# A minibinder interface on the regulator PutR

This site on PutR, a predicted GntR-family regulator of proline utilization from a plant metagenome, poses a problem of mixed chemistry. Its helices expose aliphatic side chains among charged ones, next to a short polar loop. A binder must cover the nonpolar surface while leaving the polar groups access to water or to a partner.

Target sequence: MGKGPTVVTLSWDVAAQIYKIRLLLEQSAVADCTARLTPKASAKIRAYLSEFKRAYAGDDVNLIIAVSTRLYEEIFSVAGHGVAWEVVQRLNGRISRLRVMTMKSSDRPMTGYQRIEAICNAICVLKDPVQAQRAVAEHINEAAGIAKKILEKEDGTK

Starting binder, 63 residues: DDEKDDMLIRIFSRLAEGGNSSAFSEVIRILKRFNDKKGSADAFEEFFEELKEQMKKEDKKDE

Predicted structure:
Amino acid sequence: MGKGPTVVTLSWDVAAQIYKIRLLLEQSAVADCTARLTPKASAKIRAYLSEFKRAYAGDDVNLIIAVSTRLYEEIFSVAGHGVAWEVVQRLNGRISRLRVMTMKSSDRPMTGYQRIEAICNAICVLKDPVQAQRAVAEHINEAAGIAKKILEKEDGTK
Amino acid sequence: DDEKDDMLIRIFSRLAEGGNSSAFSEVIRILKRFNDKKGSADAFEEFFEELKEQMKKEDKKDE
């Protein structure tokens, strides 16, 4: 689902802003998704979590990203945050290479799964909007930390 | 499109750095207003124009 823009060098300063914006929008969406959760939405979210587990086990980064997109699309849809979802998708497009590199640099493939699992369980099992927001923050902050190291290495080749 | 994405990043970053400011809450209120515009030509485009207008107001306050 790439947009096909001209390739632009990404600085950590810009990437950090993108991660901060994502955190705010995704935390709002998971809280409202949890408050508005239906049995049908819960079943779809749990099915995506199963698909995530298989994608992580197969070390298939493109599938992980594709399933993540469908999962968050459902969360934002249940929350009623359609325009916010468009913003998130645009920003993810700006960091698409970095997202791939972040997933490939992980020493613990199941750590990424555990972060997504915590989000889905907070929504579907605990039904706790605050815990869902906390789980999102842990996931995004971890991804941002890895992304920072990647970009500092590229900048450090001076 | 890259110019739109850059402007989104700039606007949200500036408004989000206010923390719990009323300006960030206003952006969320604007987002919610456009989320219900099913069947409109492009709810994102209308949102984007409203967001630019809000930024102009914020810039004038700083003058």

All structures and outcomes here are computed rather than measured, with each replacement judged by how a predictive model rates the interface.

At the start, binder helix 1 places I9 and F12 on the aliphatic surface, while its D5 and D6 form salt bridges with target R90 and R94. Helix 2 runs from target L24 to the loop at target H81. Helix 3 sets F44 against target E86 and R90, and F47 against target V83.

## Helix 1 and the target's arginines

The first candidate, K to E at position 4, leaves predicted affinity essentially unchanged. Binder K4 only grazes target R90, whereas E4 forms a salt bridge with it, and binder D5 stops resting against target R94. An exposed ion pair may gain little over solvation by water. The starting design remains the current lead.

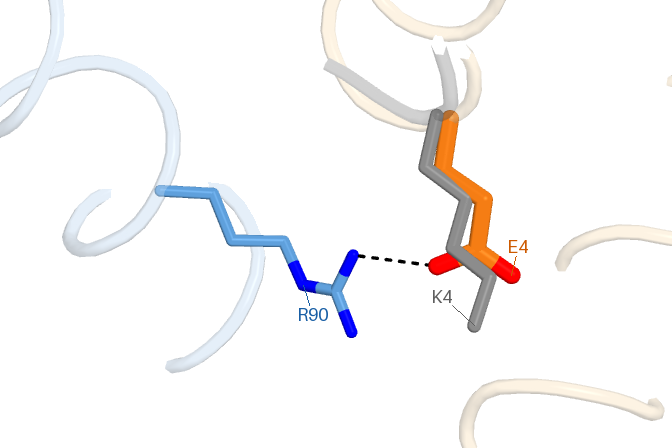
K to E at position 4 beside target R90, with the old side chain gray, the new one orange and target residues blue. Dashes in these pictures mark polar contacts in a single prediction; the text counts only contacts that most of the models share.

Combining D to Y at position 2, I to G at position 9 and F to S at position 44 gives a predicted loss. Binder D2 is peripheral, but I9 covers target Q17, I18 and L91, and F44 lies along target E86 and R90. The candidate cannot be placed reliably. Removing two large nonpolar side chains is a plausible cause, though their effects are not separated.

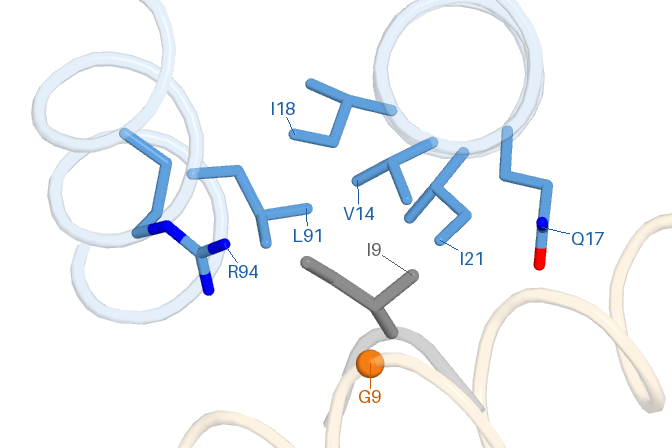
I to G at position 9, superimposed on the current lead's pose near target Q17, I18 and L91.

With S to H at position 13, predicted affinity holds steady. Histidine still touches target Q17 but lacks the serine's hydrogen bond to it. Elsewhere, binder F44 reaches target V87, and binder N35 loses a hydrogen bond to the target G82 backbone. These shifts may cancel, and the replacement is not kept.

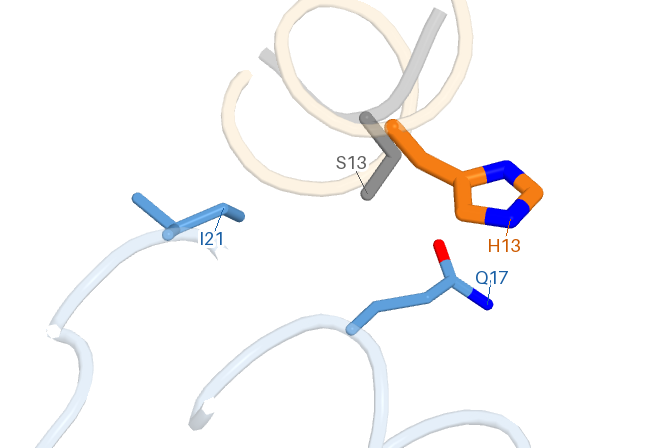
S to H at position 13, with target Q17 and I21.

D to Q at position 1 brings neither a predicted gain nor a loss. Both residues merely brush target R90, so this terminal charge seems to matter little. Binder F44 gains target V87, binder D5 loses target R94, and the current lead stands.

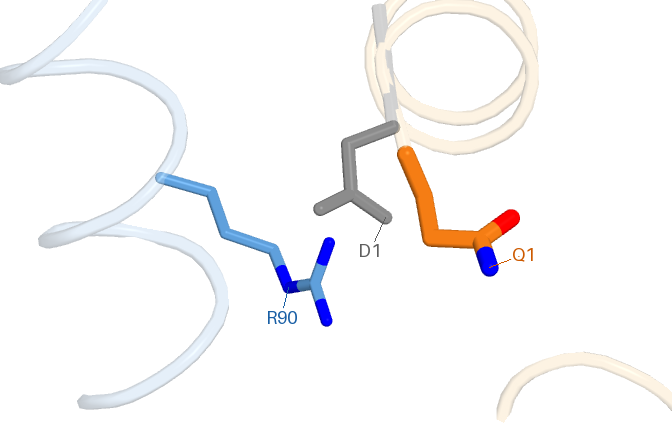
D to Q at position 1 near target R90.

F to M at position 12, with K to R at position 32, produces a predicted gain. Binder M12 touches target I21 and V87, as the phenylalanine does, and binder F44 also reaches V87. Binder K32 grazes target D32, while R32 has no consistent partner in this model. Flexible methionine may fit the aliphatic surface more easily, but the contacts do not reveal which replacement is responsible. Both enter the current lead.

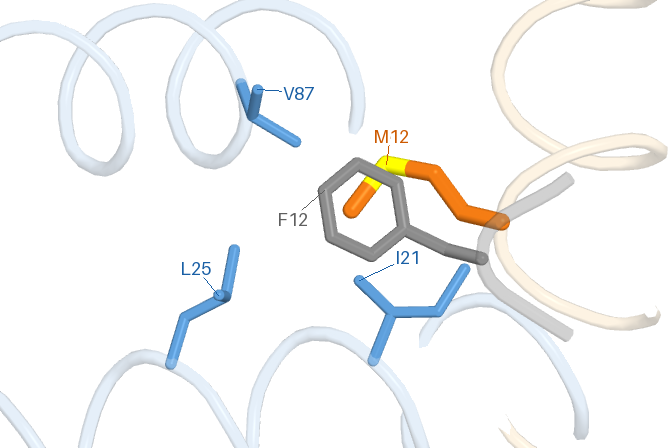
F to M at position 12 among target I21, L25 and V87.

D to I at position 2, paired with K to Y at position 4, makes predicted affinity much lower. In the current lead, D2 is at the fringe of target R94, and K4 sits near the like charge of target R90. The candidate has no dependable placement, which such marginal contacts do not explain.

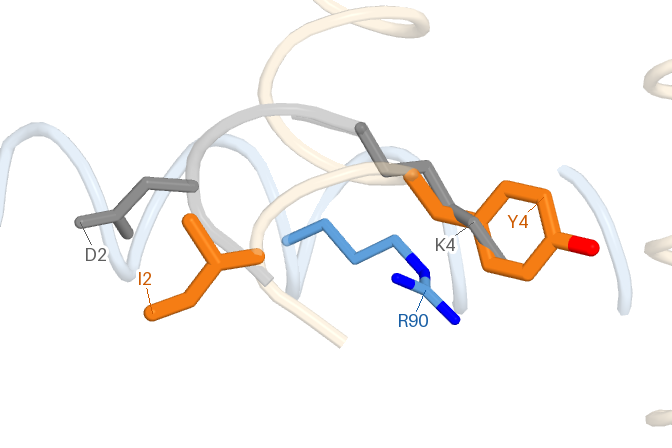
D to I at position 2 and K to Y at position 4, with target R90.

## Helix 2 and the loop at target H81

L to Y at position 31 causes a large predicted loss. Binder L31 nestles against target V83 and A84, and with tyrosine there the binding mode becomes uncertain. The rigid ring is probably too bulky for this corner.

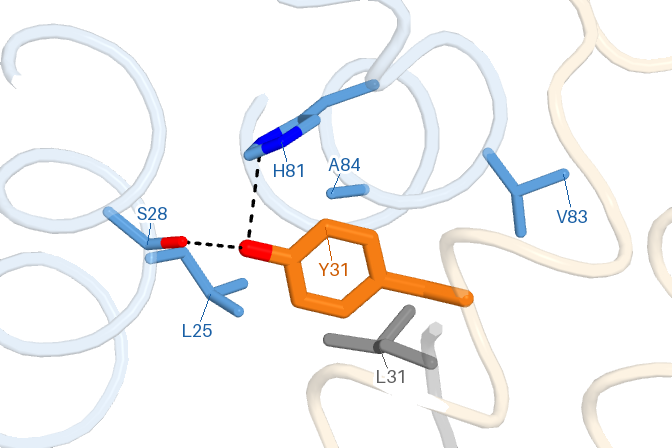
L to Y at position 31 near target H81, V83 and A84.

L to Q at position 31 yields a large predicted gain. Glutamine keeps the contact with target A84 and trades V83 for H81. Binder L8 now meets target R90, binder F24 meets target L25, and the backbone of binder E17 hydrogen-bonds to target K20. Binder N35 gives up its contact with target H81 and its hydrogen bonds to the V83 and A84 backbone. A slender polar side chain seems to suit this loop better than leucine or tyrosine, perhaps letting the whole binder settle differently. Q31 joins the current lead.

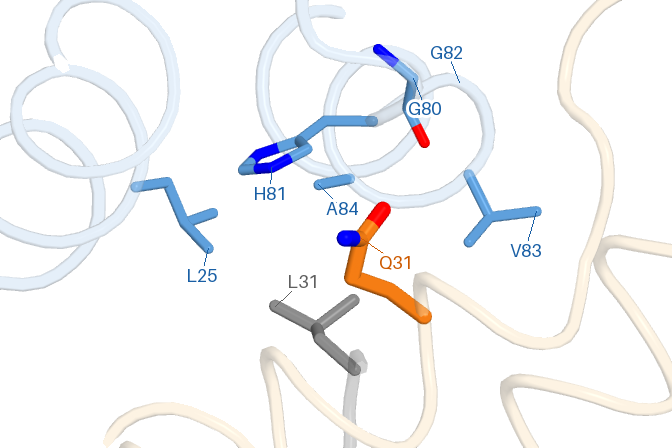
L to Q at position 31 beside target L25 and the G80 to A84 segment.

## The aliphatic face and its margins

S to G at position 13 and F to I at position 44 together leave predicted affinity much lower. Binder G13 loses the serine's hydrogen bond to target Q17, although binder I9 gains contact with that residue. Binder I44 retains target E86 but not V87 or R90, and the recent contacts of binder L8 and E17 disappear. Either a less stable helix or reduced surface coverage could account for the result.

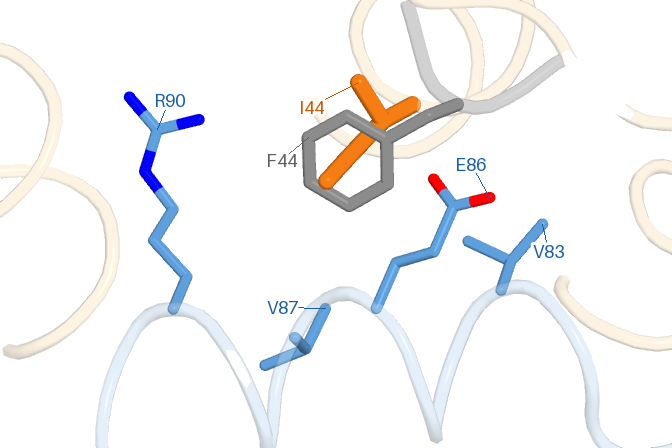
F to I at position 44, with target V83, E86, V87 and R90.

The next candidate carries I to Y at position 9, F to L at position 34 and N to S at position 35, and its predicted affinity is higher. Binder Y9 keeps the isoleucine's contacts with target I18, L91 and R94 and adds V14 and Q17, while binder S13 releases Q17. Binder S35 hydrogen-bonds to the backbone of target G82 and V83, where N35 no longer makes a stable contact. Binder L34 largely withdraws from target V83, but Q31 now touches it and bonds to the target A84 backbone. Broader coverage and better-satisfied backbone groups may both contribute. All three replacements pass into the current lead.

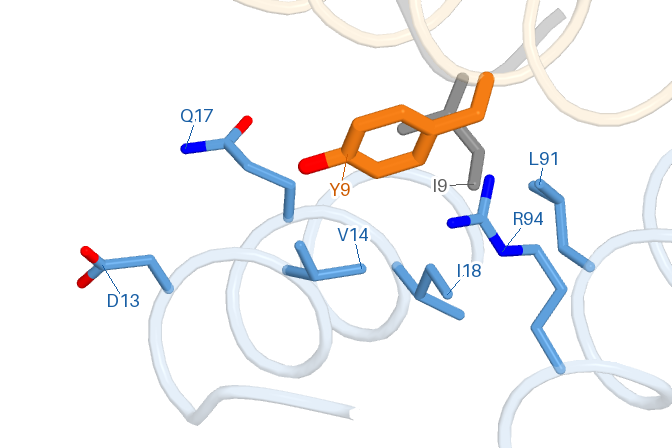
I to Y at position 9 among target V14, Q17, I18, L91 and R94.

S to Q at position 21 results in a predicted loss. Neither side chain in this binder loop engages the target consistently, so the contacts offer no explanation.

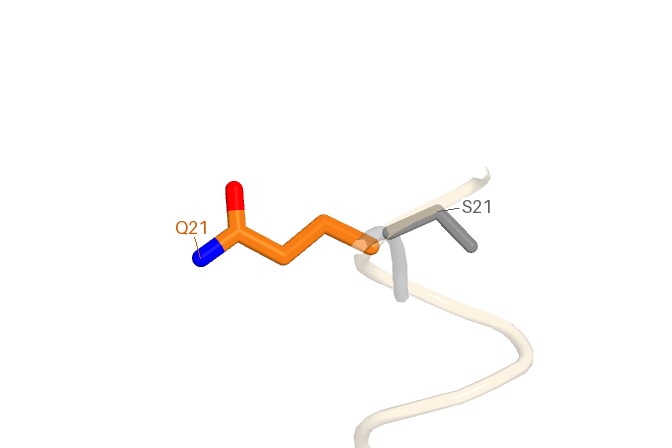
S to Q at position 21, with no target residue close enough to draw.

When F to I at position 44 is made alone, the predicted loss is large. The phenylalanine lies against target E86 and R90, whereas isoleucine only skims these residues and V83 and V87. Binder Y9 also loses target L91. A broad ring can probably cover the methylene groups of the two charged side chains in a way that a short, branched residue cannot.

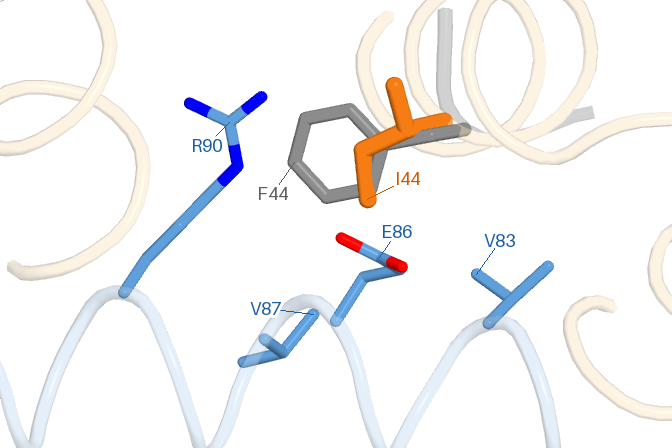
The single replacement F to I at position 44, with target V83, E86, V87 and R90.

For Y to R at position 9, N to W at position 20 and F to K at position 44, predicted affinity is far lower. No trustworthy arrangement of the complex emerges. Binder N20 is only marginally in touch with target L24, but Y9 and F44 are well engaged. Exchanging those rings for positive charges near target R94 and R90 may both remove packing and add repulsion, although no single cause is isolated.

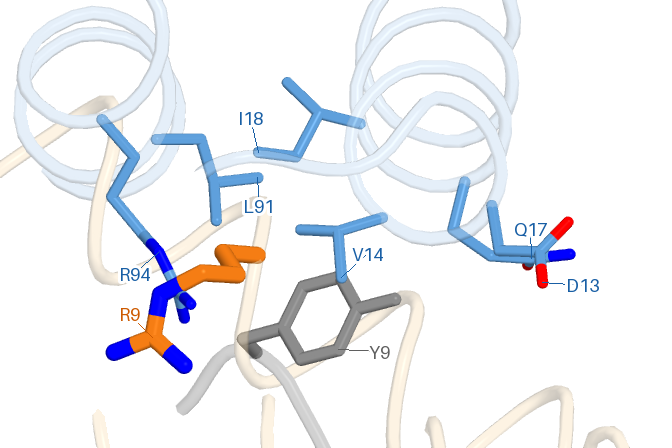
Y to R at position 9, overlaid on the current lead's pose near target V14, I18, L91 and R94.

M to D at position 12 leads to a large predicted loss. Binder M12 sits on target I21, L25 and V87, and the aspartate candidate has no well-defined position on the target. Burying a carboxylate among these side chains would likely cost hydration with no polar partner in return.

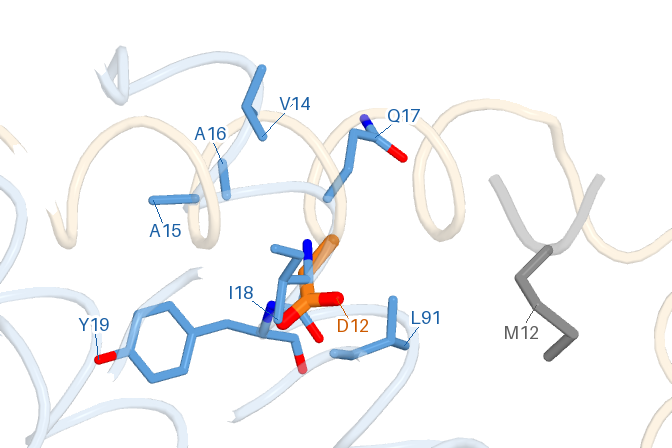
M to D at position 12, superimposed on the current lead's pose, with target V14 to Y19 and L91.

## The end of helix 1 and target K20

A to I at position 16 lowers predicted affinity. Binder A16 hydrogen-bonds through its backbone to target K20, while I16 presses against target K20, I21 and L24. Binder D5 and S13 gain contacts, but binder M12 loses target V87, and binder E17 and Q31 lose their hydrogen bonds to target K20 and A84. The added bulk may lever the binder out of its earlier fit.

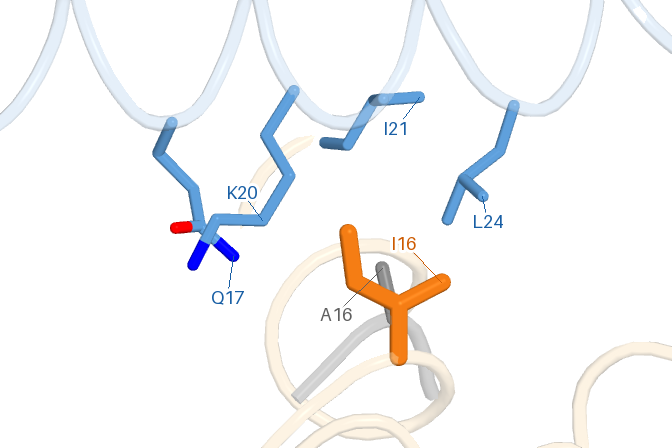
A to I at position 16 beside target Q17, K20, I21 and L24.

G to S at position 18, with A to P at position 41, gives a predicted loss. Neither position has a persistent target contact before or after, yet the bond between the binder E17 backbone and target K20 disappears. Serine may reshape the loop, or proline may distort helix 3.

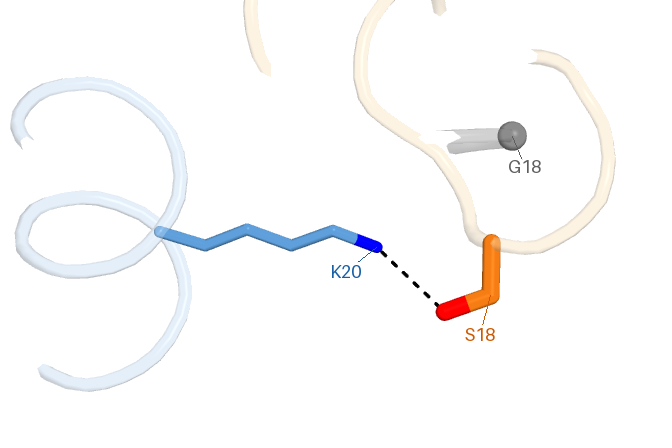
G to S at position 18 near target K20.

## The assembled interface

The best design carries Y9, M12, Q31, R32, L34 and S35. Its predicted affinity is far higher than that of the starting design, and its interface is modelled with confidence. In that model, binder Q31 also hydrogen-bonds to target H81, and binder R32 forms a salt bridge with target D32.

Final sequence: DDEKDDMLYRIMSRLAEGGNSSAFSEVIRIQRRLSDKKGSADAFEEFFEELKEQMKKEDKKDE

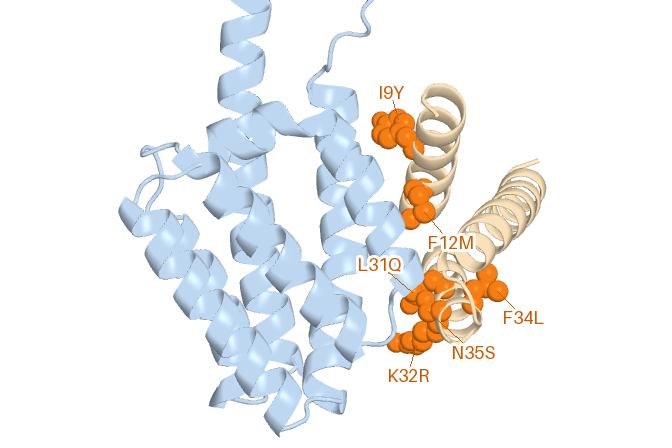
The final complex, with the target pale blue, the binder pale orange and side chains that differ from the start as orange spheres.

The predictions favor a binder with a nonpolar center and compact polar residues facing the target loop. Position 31 is best served by glutamine beside target H81 and A84, and position 44 by phenylalanine across target E86 and R90; single replacements support both choices. Tyrosine at position 9 over target I18 and L91, methionine at position 12 over target I21 and V87, and serine at position 35 by the target backbone are favored as parts of combined changes. Binder F24 and F47 add nonpolar coverage and D5 and D6 pair with the target's arginines, though none of these is varied.

The predictions disfavor a negative charge at position 12, a bulky ring at position 31, and isoleucine at position 16 or 44. They also favor leaving the binder's first loop as it is, and show no benefit from an extra salt bridge at position 4.